# Mutating a minibinder against a Bacteroidales peptidase S24/S26 domain protein

The target is a peptidase S24/S26A/S26B/S26C domain-containing protein from Bacteroidales.

Target sequence, possibly a single domain: METRKIQVPNDVLIAEIKRMLDKGHSATFRVKGYSMRPFLENERDIVKIEQTPAESIKENDVVLAEIATKKYVLHRVIDRTDNQLTLRGDGNIQGIEHCLDTDVVGIATAFYRKGRAKPDTIDGVKWKLYSNIWLFLTPFRRILLGLYRRLPFKL

Starting minibinder: GRKYFGVRVPMNEDGGSDYSIVEVAYERDEDDEDDDDLSEDEKIEMALEAIREAFENGNDQIAVDPEFQQ

Folding the sequences together gives this model.
Amino acid sequence: METRKIQVPNDVLIAEIKRMLDKGHSATFRVKGYSMRPFLENERDIVKIEQTPAESIKENDVVLAEIATKKYVLHRVIDRTDNQLTLRGDGNIQGIEHCLDTDVVGIATAFYRKGRAKPDTIDGVKWKLYSNIWLFLTPFRRILLGLYRRLPFKL
Amino acid sequence: GRKYFGVRVPMNEDGGSDYSIVEVAYERDEDDEDDDDLSEDEKIEMALEAIREAFENGNDQIAVDPEFQQ
């Protein structure tokens, strides 16, 4: 048994993932990056993505969305106006993105944190409580994320 | 063709790259003389084949970390 690392253009990869999601499969991905801290941690956590109707996407959903050619993010919807979405990563201080609801590839429905087999689901108490608290603390993100980065242990 | 044991796809959450590094675990086909000479397009197709096979085998986790490395 051998392993190989292959660079795949995002537009090619996302098209294949979308095709599989449209067939009714779900997809799980290991998170890479820091933009969904503090809930998700780089190369530690796994997110489950499912197909969703564009019309059903609402504020506080976490979506995998194409924000530009070959560029996609896994970020929180912070505003929806008609078919237009505004996105921001939980770990971002000021950065936002815009896309159409039809640019969404899928919605996060479950998070497998810290290697745990039991996920935190989007209808669960932990996710809802985290979301409310973190959004309430938005004005303090710069300080809180700066302190979080220095912690020897991640939540 | 090749027999795939798993595929690992990272989620680049911050939009900072145009590509993703897909890791494929596979068994070398004895009839293939040299898998290491694959073109860029052939490597991409190999990654897509591994992804499709993972989904079709009912594996809802395409980032399978520990089992295929040991």

All structures and binding changes described here are predicted by computation, and none has been measured.

## The loop near target Lys32 and the strand along target Ile6

Trial 1 puts p.Glu13Gln and p.Asp60Ser into the starting binder, our first parent, and predicted binding is about the same. Binder Gln13 keeps the backbone hydrogen bonds to target Lys32, Leu74 and His75, while its side chain bonds to the target backbone at Gly33 instead of Ser35. Binder Ser60 adds hydrogen bonding to target Ser26, with no net benefit for the pair. The parent stays.

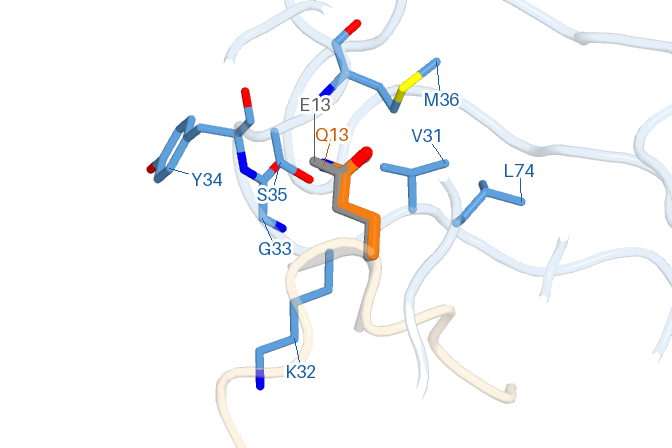
Binder p.Glu13Gln, with the old side chain gray and the new one orange, beside target Lys32, Gly33, Ser35 and Leu74 in blue. The close-ups each come from a single predicted structure, whose polar contacts are dashed; a bond that most other predictions lack is treated as absent in the text.

Trial 2, p.Gly16Ser with p.Val24Met, gives weaker predicted binding. Binder Met24 retains the backbone pairing with target Arg4 and adds packing against target Arg4 and Ile6. Binder Ser16 has no lasting partner, where glycine grazed target Lys71. These contacts don't explain the decline.

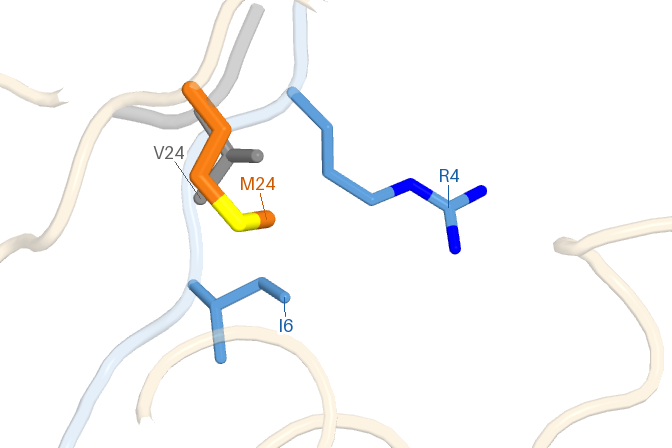
Binder p.Val24Met beside target Arg4 and Ile6.

With p.Glu40Asp and p.Ala47Glu in trial 3, predicted binding is much weaker, and the binder cannot be placed reliably. In the parent's helix, Glu40 only brushes target Gln7, but Ala47 rests on target Ile6. Pushing a larger, charged group against that hydrophobic side chain is the likelier problem, although neither mutation is tested alone.

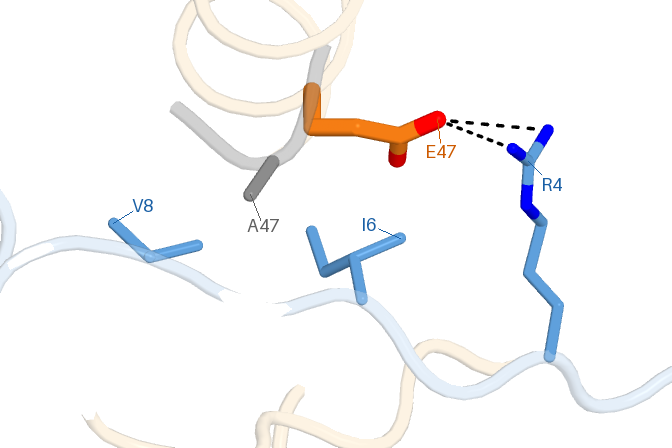
Binder p.Ala47Glu with target Arg4, Ile6 and Val8.

## The helix face and its neighboring strand and loops

Trial 4 combines p.Gly16Glu and p.Phe55Tyr, and predicted binding is stronger. Binder Phe55 lay against target Met20, His25 and Ala27. Tyrosine sits against target Ile17, Met20 and Ala27 and hydrogen-bonds to the backbone of target Thr28. Elsewhere, binder Val9 gains a backbone bond to target Arg30.

A ring with a polar tip plausibly suits a hydrophobic patch edged by accessible backbone. Binder Glu16 makes no persistent contact, though an indirect contribution remains possible. Both mutations carry forward into the new parent.

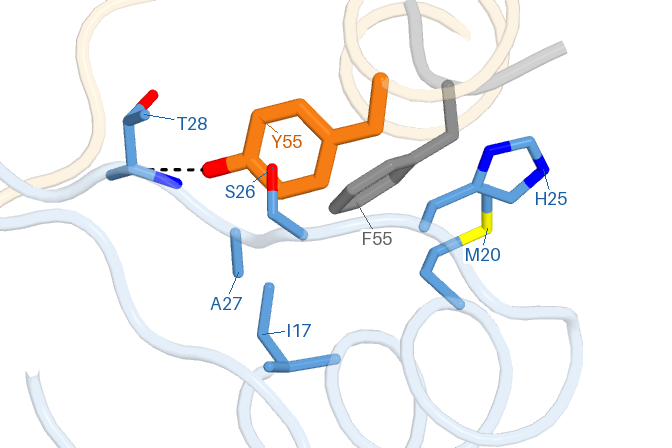
Binder p.Phe55Tyr among target Ile17, Met20, His25, Ala27 and Thr28.

In trial 5, p.Ile21Glu and p.Leu38Tyr make predicted binding much weaker. Binder Ile21 touched target Lys5 and Gln7, whereas glutamate keeps only Lys5 and forms no salt bridge with it. Binder Tyr38 finds no stable partner, and binder Arg28 ends up near the like-charged target Arg4. Glutamate favors strands less than isoleucine does, which may contribute.

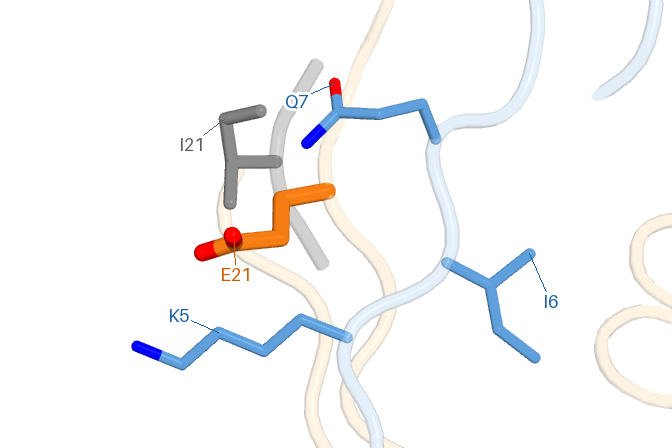
Binder p.Ile21Glu alongside target Lys5, Ile6 and Gln7.

Trial 6 tests p.Asp36Glu and p.Leu48Trp: predicted binding is much weaker, with no dependable model of the complex. In the parent, Asp36 forms a salt bridge with target Arg4, and Leu48 fits against target Val12 and Glu16. Tryptophan may be too bulky there, or the longer acid may misplace the bridge.

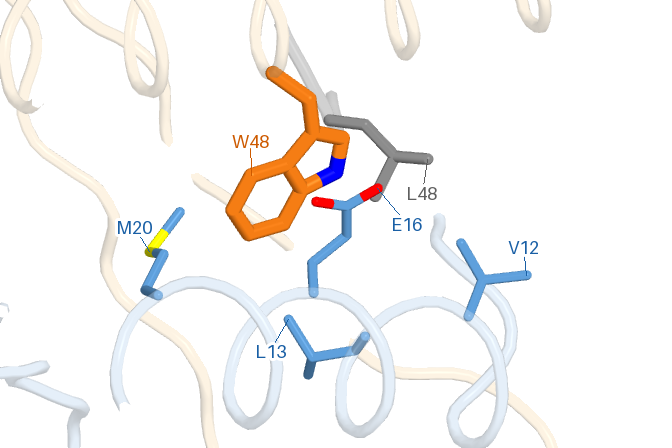
Binder p.Leu48Trp with target Val12, Leu13, Glu16 and Met20.

The pair in trial 7, p.Asp35Tyr and p.Leu48Ala, also leaves predicted binding much weaker. Binder Tyr35 trades a salt bridge and backbone hydrogen bond with target Arg4 for packing against target Arg4 and Ile6. Binder Ala48 no longer reaches target Val12, and backbone bonds to target Tyr72 and Leu74 disappear. Leucine may be the size that position 48 needs, though both replacements come with a second mutation.

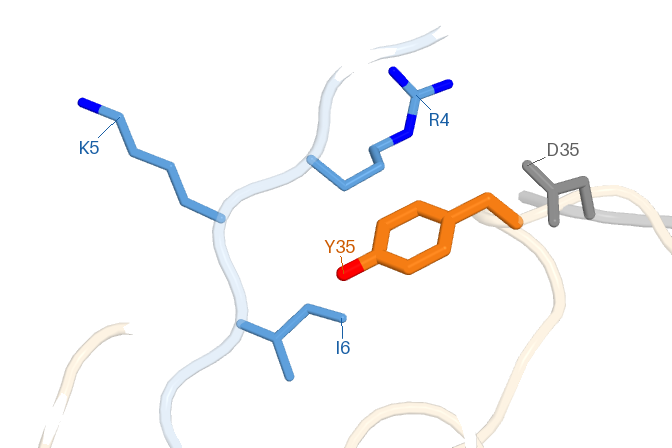
Binder p.Asp35Tyr near target Arg4, Lys5 and Ile6, with the parent overlaid on the new pose.

Trial 8 brings p.Asp14Phe and p.Ile21Ala, and predicted binding comes out weaker. Binder Phe14 settles against target Asn10, Leu64 and Tyr72, where aspartate had only glancing contacts. Binder Ala21, however, gives up the packing against target Lys5 and Gln7, and binder Val9 loses its backbone bond to target Arg30. The new aromatic contacts apparently do not cover these losses.

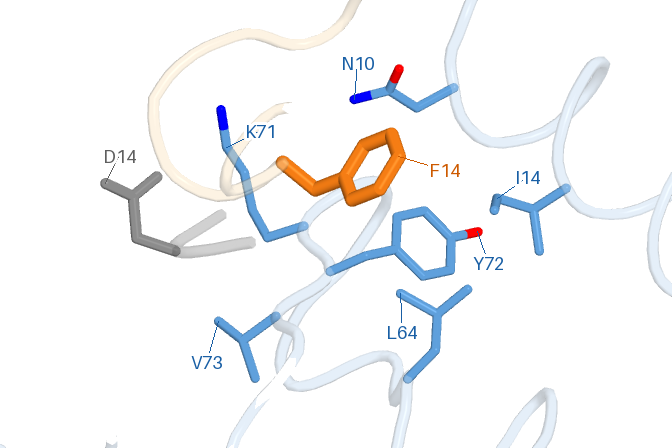
Binder p.Asp14Phe near target Asn10, Leu64 and Tyr72, with the parent superimposed on the new pose.

For p.Ile21Leu with p.Glu23Lys, trial 9, predicted binding is much weaker and the binder's placement is uncertain. Both parent residues lie against target Lys5. Reversing the charge at binder position 23 could repel that lysine, while leucine lacks the beta branching that helps isoleucine favor a strand.

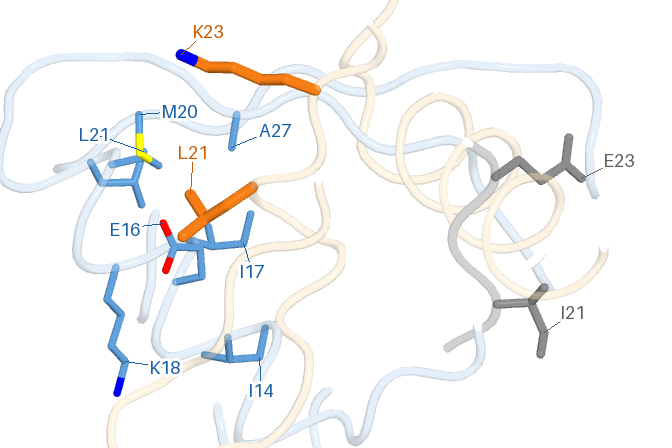
Binder p.Ile21Leu and p.Glu23Lys, with the variant laid onto the parent's pose and target Ile14, Glu16, Ile17 and Met20 drawn.

Trial 10 pairs p.Asp14Thr with p.Arg52Met, giving much weaker predicted binding. Binder position 14 stays at the fringe of the interface. Binder Arg52 had a salt bridge to target Glu16 and leaned on both that residue and target Met20, while methionine scarcely reaches either. Losing the charge pair is the most direct reading.

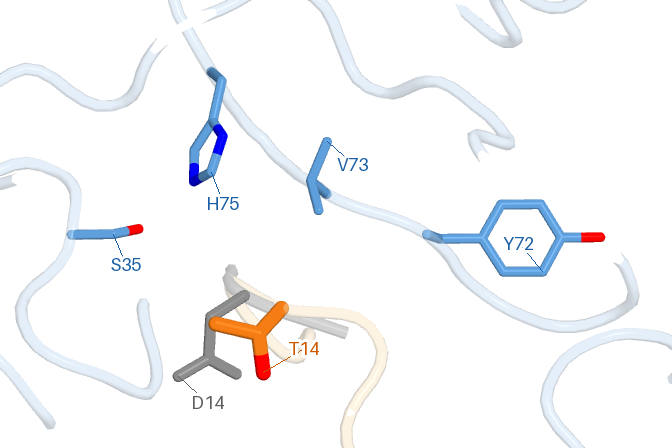
Binder p.Asp14Thr beside target Ser35, Tyr72, Val73 and His75.

After p.Tyr26Lys and p.Tyr55Trp in trial 11, predicted binding is much weaker. Binder Lys26 keeps the backbone pairing with target Glu2 but loses tyrosine's side-chain hydrogen bond to it. Binder Trp55 bonds to the target backbone at Ser26 instead of Thr28. The binder shifts, and its Val9 and Met11 lose their backbone bonds to target Arg30. The larger ring may fit only at the expense of neighboring contacts.

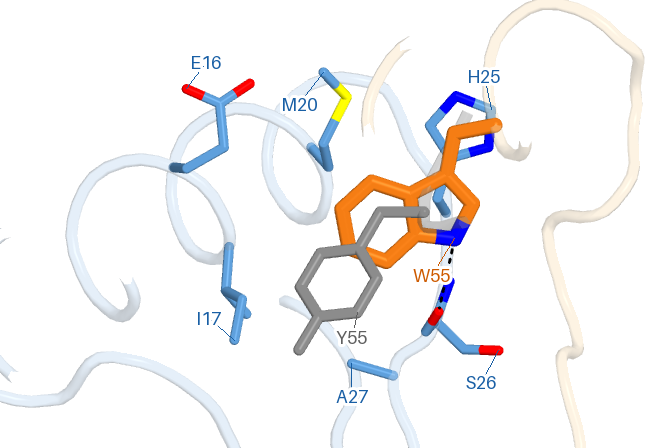
Binder p.Tyr55Trp near target Ile17, Met20, His25 and Ser26, with the parent overlaid on the new pose.

Trial 12 applies p.Val24Ile and p.Tyr55Phe, and predicted binding is weaker. Binder Ile24 adds contact with target Ile6, but Phe55 loses target Ile17 and the bond to the Thr28 backbone. This supports a role for the tyrosine hydroxyl without isolating it, since trial 2 also enlarges Val24 and also declines.

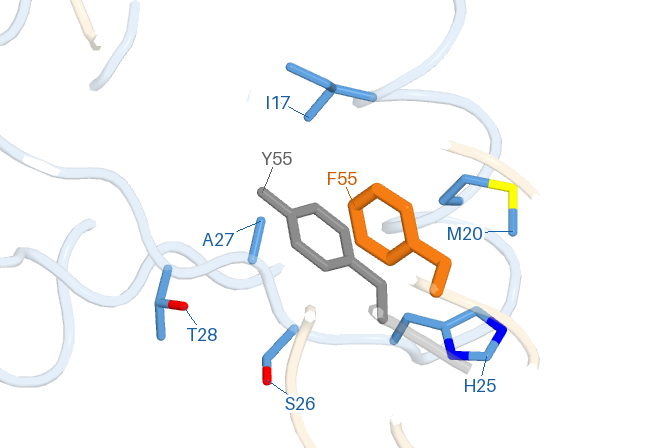
Binder p.Tyr55Phe among target Ile17, Met20, Ala27 and Thr28.

## The loop near target Ser35 and the strand along target Val8

Trial 13 introduces p.Asn12Asp and p.Glu13Ala, and predicted binding is stronger. Binder Ala13 sheds glutamate's side-chain contacts across target Lys32 to Met36, yet keeps the backbone bonds to target Lys32 and Leu74 and adds one to target His75. Binder Asp14 now touches and hydrogen-bonds to target Ser35, perhaps because the smaller neighbor leaves room.

Binder Asp12, like the asparagine before it, only skims target Lys32 and Tyr72, though its charge could complement the lysine. The credit cannot be divided, and both mutations join the parent.

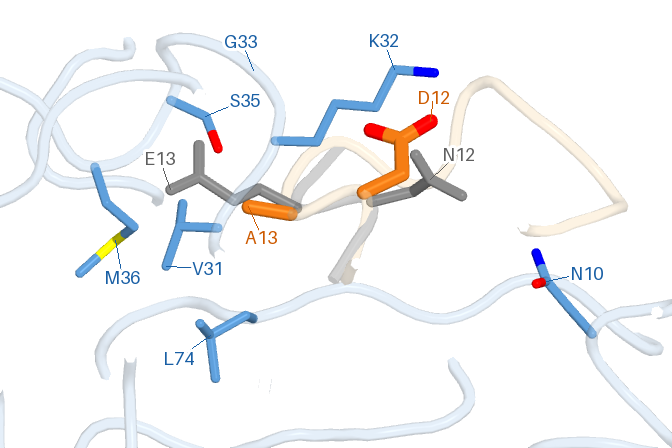
Binder p.Glu13Ala and p.Asn12Asp with target Lys32, Ser35, Met36 and Leu74.

In trial 14, p.Val22Asp and p.Asp35Val yield much weaker predicted binding and no trustworthy pose. The parent's Val22 pairs with the backbone of target Ile6 and nestles against target Val8, while its Asp35 backbone bonds to target Arg4. Aspartate is charged and a poor strand former, so it probably disrupts this hydrophobic stretch.

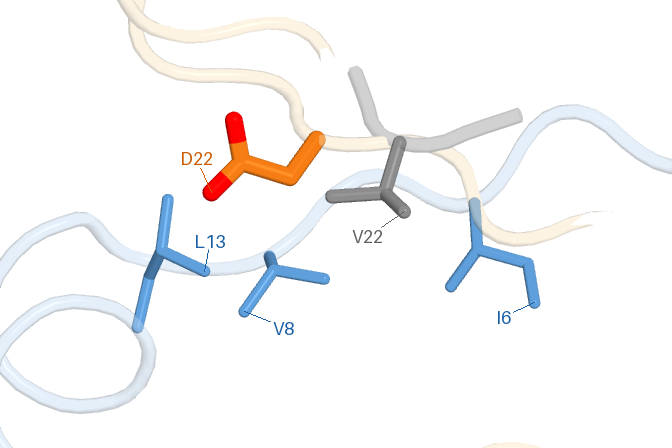
Binder p.Val22Asp with target Ile6, Val8 and Leu13, the variant laid onto the parent's pose.

Trial 15, p.Tyr19Gly plus p.Asp60Asn, makes predicted binding much weaker and leaves the binding geometry unresolved. Binder Tyr19 covered target Gln7, Val8 and Pro9, whereas binder Asp60 hardly met target Thr28 and Tyr112. Glycine removes that cover and loosens the backbone, making it the likelier cause.

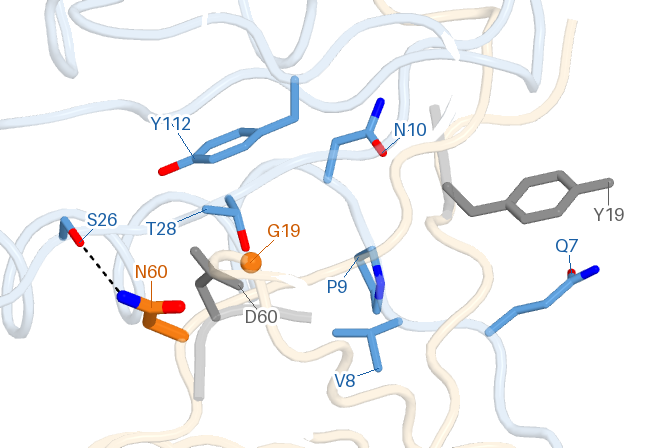
Binder p.Asp60Asn and p.Tyr19Gly with target Gln7, Val8, Pro9, Thr28 and Tyr112.

With p.Ser20Ala and p.Ile21Thr in trial 16, predicted binding is essentially unchanged. Binder Ala20 loses a side-chain hydrogen bond to target Asn10 but keeps its backbone bonds. Binder Thr21 stays against target Lys5 and bonds to target Gln7. Unlike glutamate, alanine and leucine, threonine shares isoleucine's beta branching, which may explain its tolerance. Neither mutation is kept.

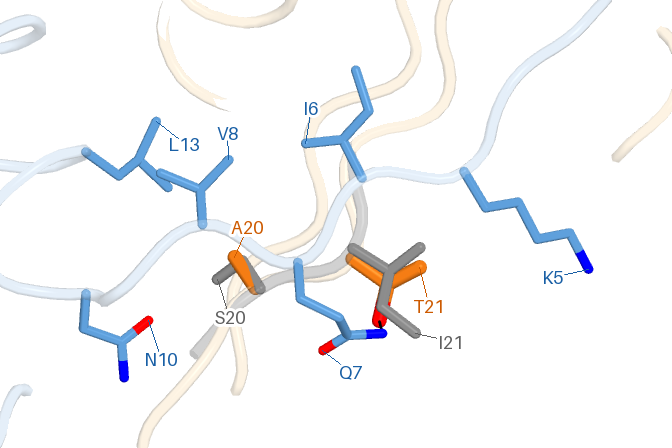
Binder p.Ser20Ala and p.Ile21Thr along target Lys5, Gln7, Val8 and Asn10.

## The rim of the interface

Trial 17 makes p.Ala13Ser and p.Met46His, with weaker predicted binding as the result. Binder Ser13 bonds to target Tyr72 in place of Lys32, Leu74 and His75, and binder Asp14 lets go of target Ser35. On the helix, binder His46 loses methionine's contact with target Ile6. Either the rearranged loop or the lost hydrophobic packing could be responsible.

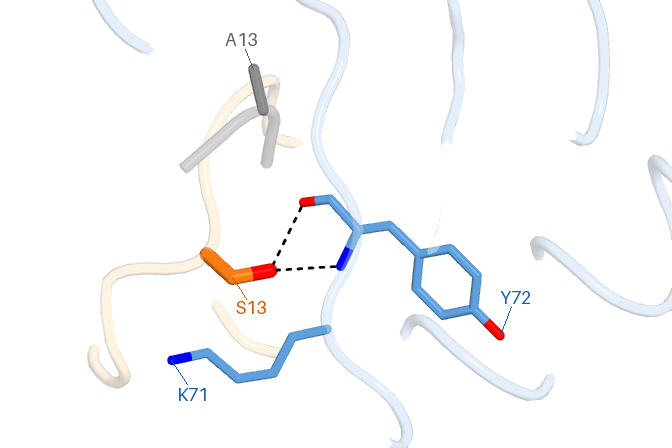
Binder p.Ala13Ser near target Lys71 and Tyr72, with the parent superimposed on the new pose.

In trial 18, p.Asp12Trp and p.Glu56Ile leave predicted binding about level. Binder Trp12 gains packing against target Lys32 and Gly33. Binder Ile56 still meets target Met20 and His25 but forfeits the salt bridge to target Lys23, and binder Asp14 loses target Ser35. Gains and losses may cancel, and the parent stays.

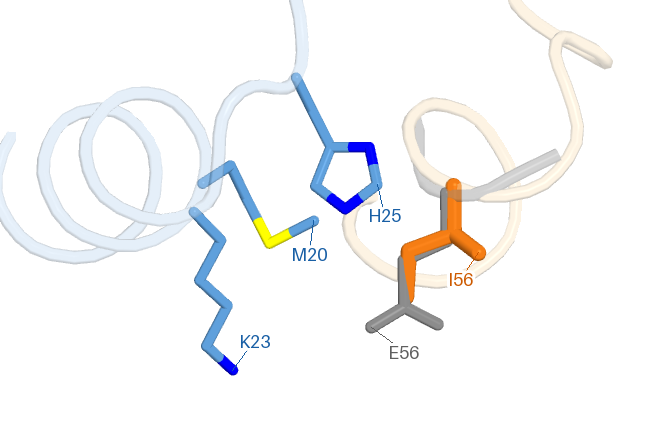
Binder p.Glu56Ile beside target Met20, Lys23 and His25.

Trial 19 combines p.Ala63Leu and p.Phe68Gln, and predicted binding is weaker. Binder Leu63 just grazes target Ile46, where alanine had no regular contact. Binder Gln68 loses the ring's packing against target Thr3, which suggests that even this peripheral contact may matter.

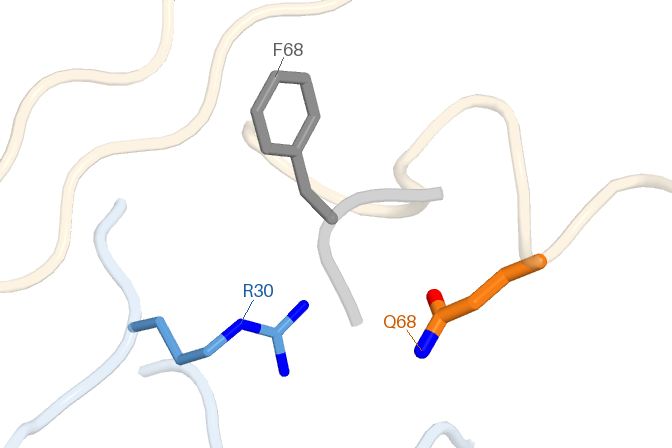
Binder p.Phe68Gln with target Arg30, the parent overlaid on the new pose.

## What the interface asks of a binder

The best design comes from trial 13 and carries p.Asn12Asp, p.Glu13Ala, p.Gly16Glu and p.Phe55Tyr. Its predicted binding is much stronger than the starting binder's, and its interface is modelled with confidence.

Its sequence: GRKYFGVRVPMDADGESDYSIVEVAYERDEDDEDDDDLSEDEKIEMALEAIREAYENGNDQIAVDPEFQQ

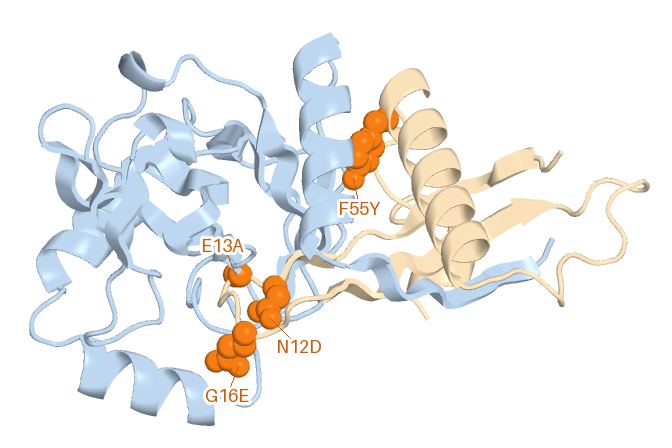
The whole final complex, with the target pale blue, the binder pale orange and side chains that differ from the start as orange spheres.

Because the mutations come in pairs, preferences at single positions are inferences. The predictions favor a binder strand, residues 19 to 26, paired with the target's N-terminal strand. It does best with tyrosines at 19 and 26, a beta-branched residue at 21, valines at 22 and 24, and glutamate at 23 beside target Lys5.

On the binder helix, they favor Met46 and a small Ala47 against target Ile6, a medium-sized Leu48 against target Val12, and Arg52 opposite target Glu16. Binder Tyr55 supplies both a ring for target Ile17 and Met20 and a hydroxyl for the target Thr28 backbone.

In the binder loops, they favor alanine at 13 with its backbone bonds intact, aspartates at 35 and 36 near target Arg4, and phenylalanine at 68. Binder position 12 appears tolerant.

The changes to avoid, by these predictions, are acids facing target Ile6 or Val8, positive charge beside target Lys5, glycine in the paired strand, and tryptophan at binder position 48 or 55. Extra side-chain packing repeatedly fails to help when backbone hydrogen bonds are lost along with it.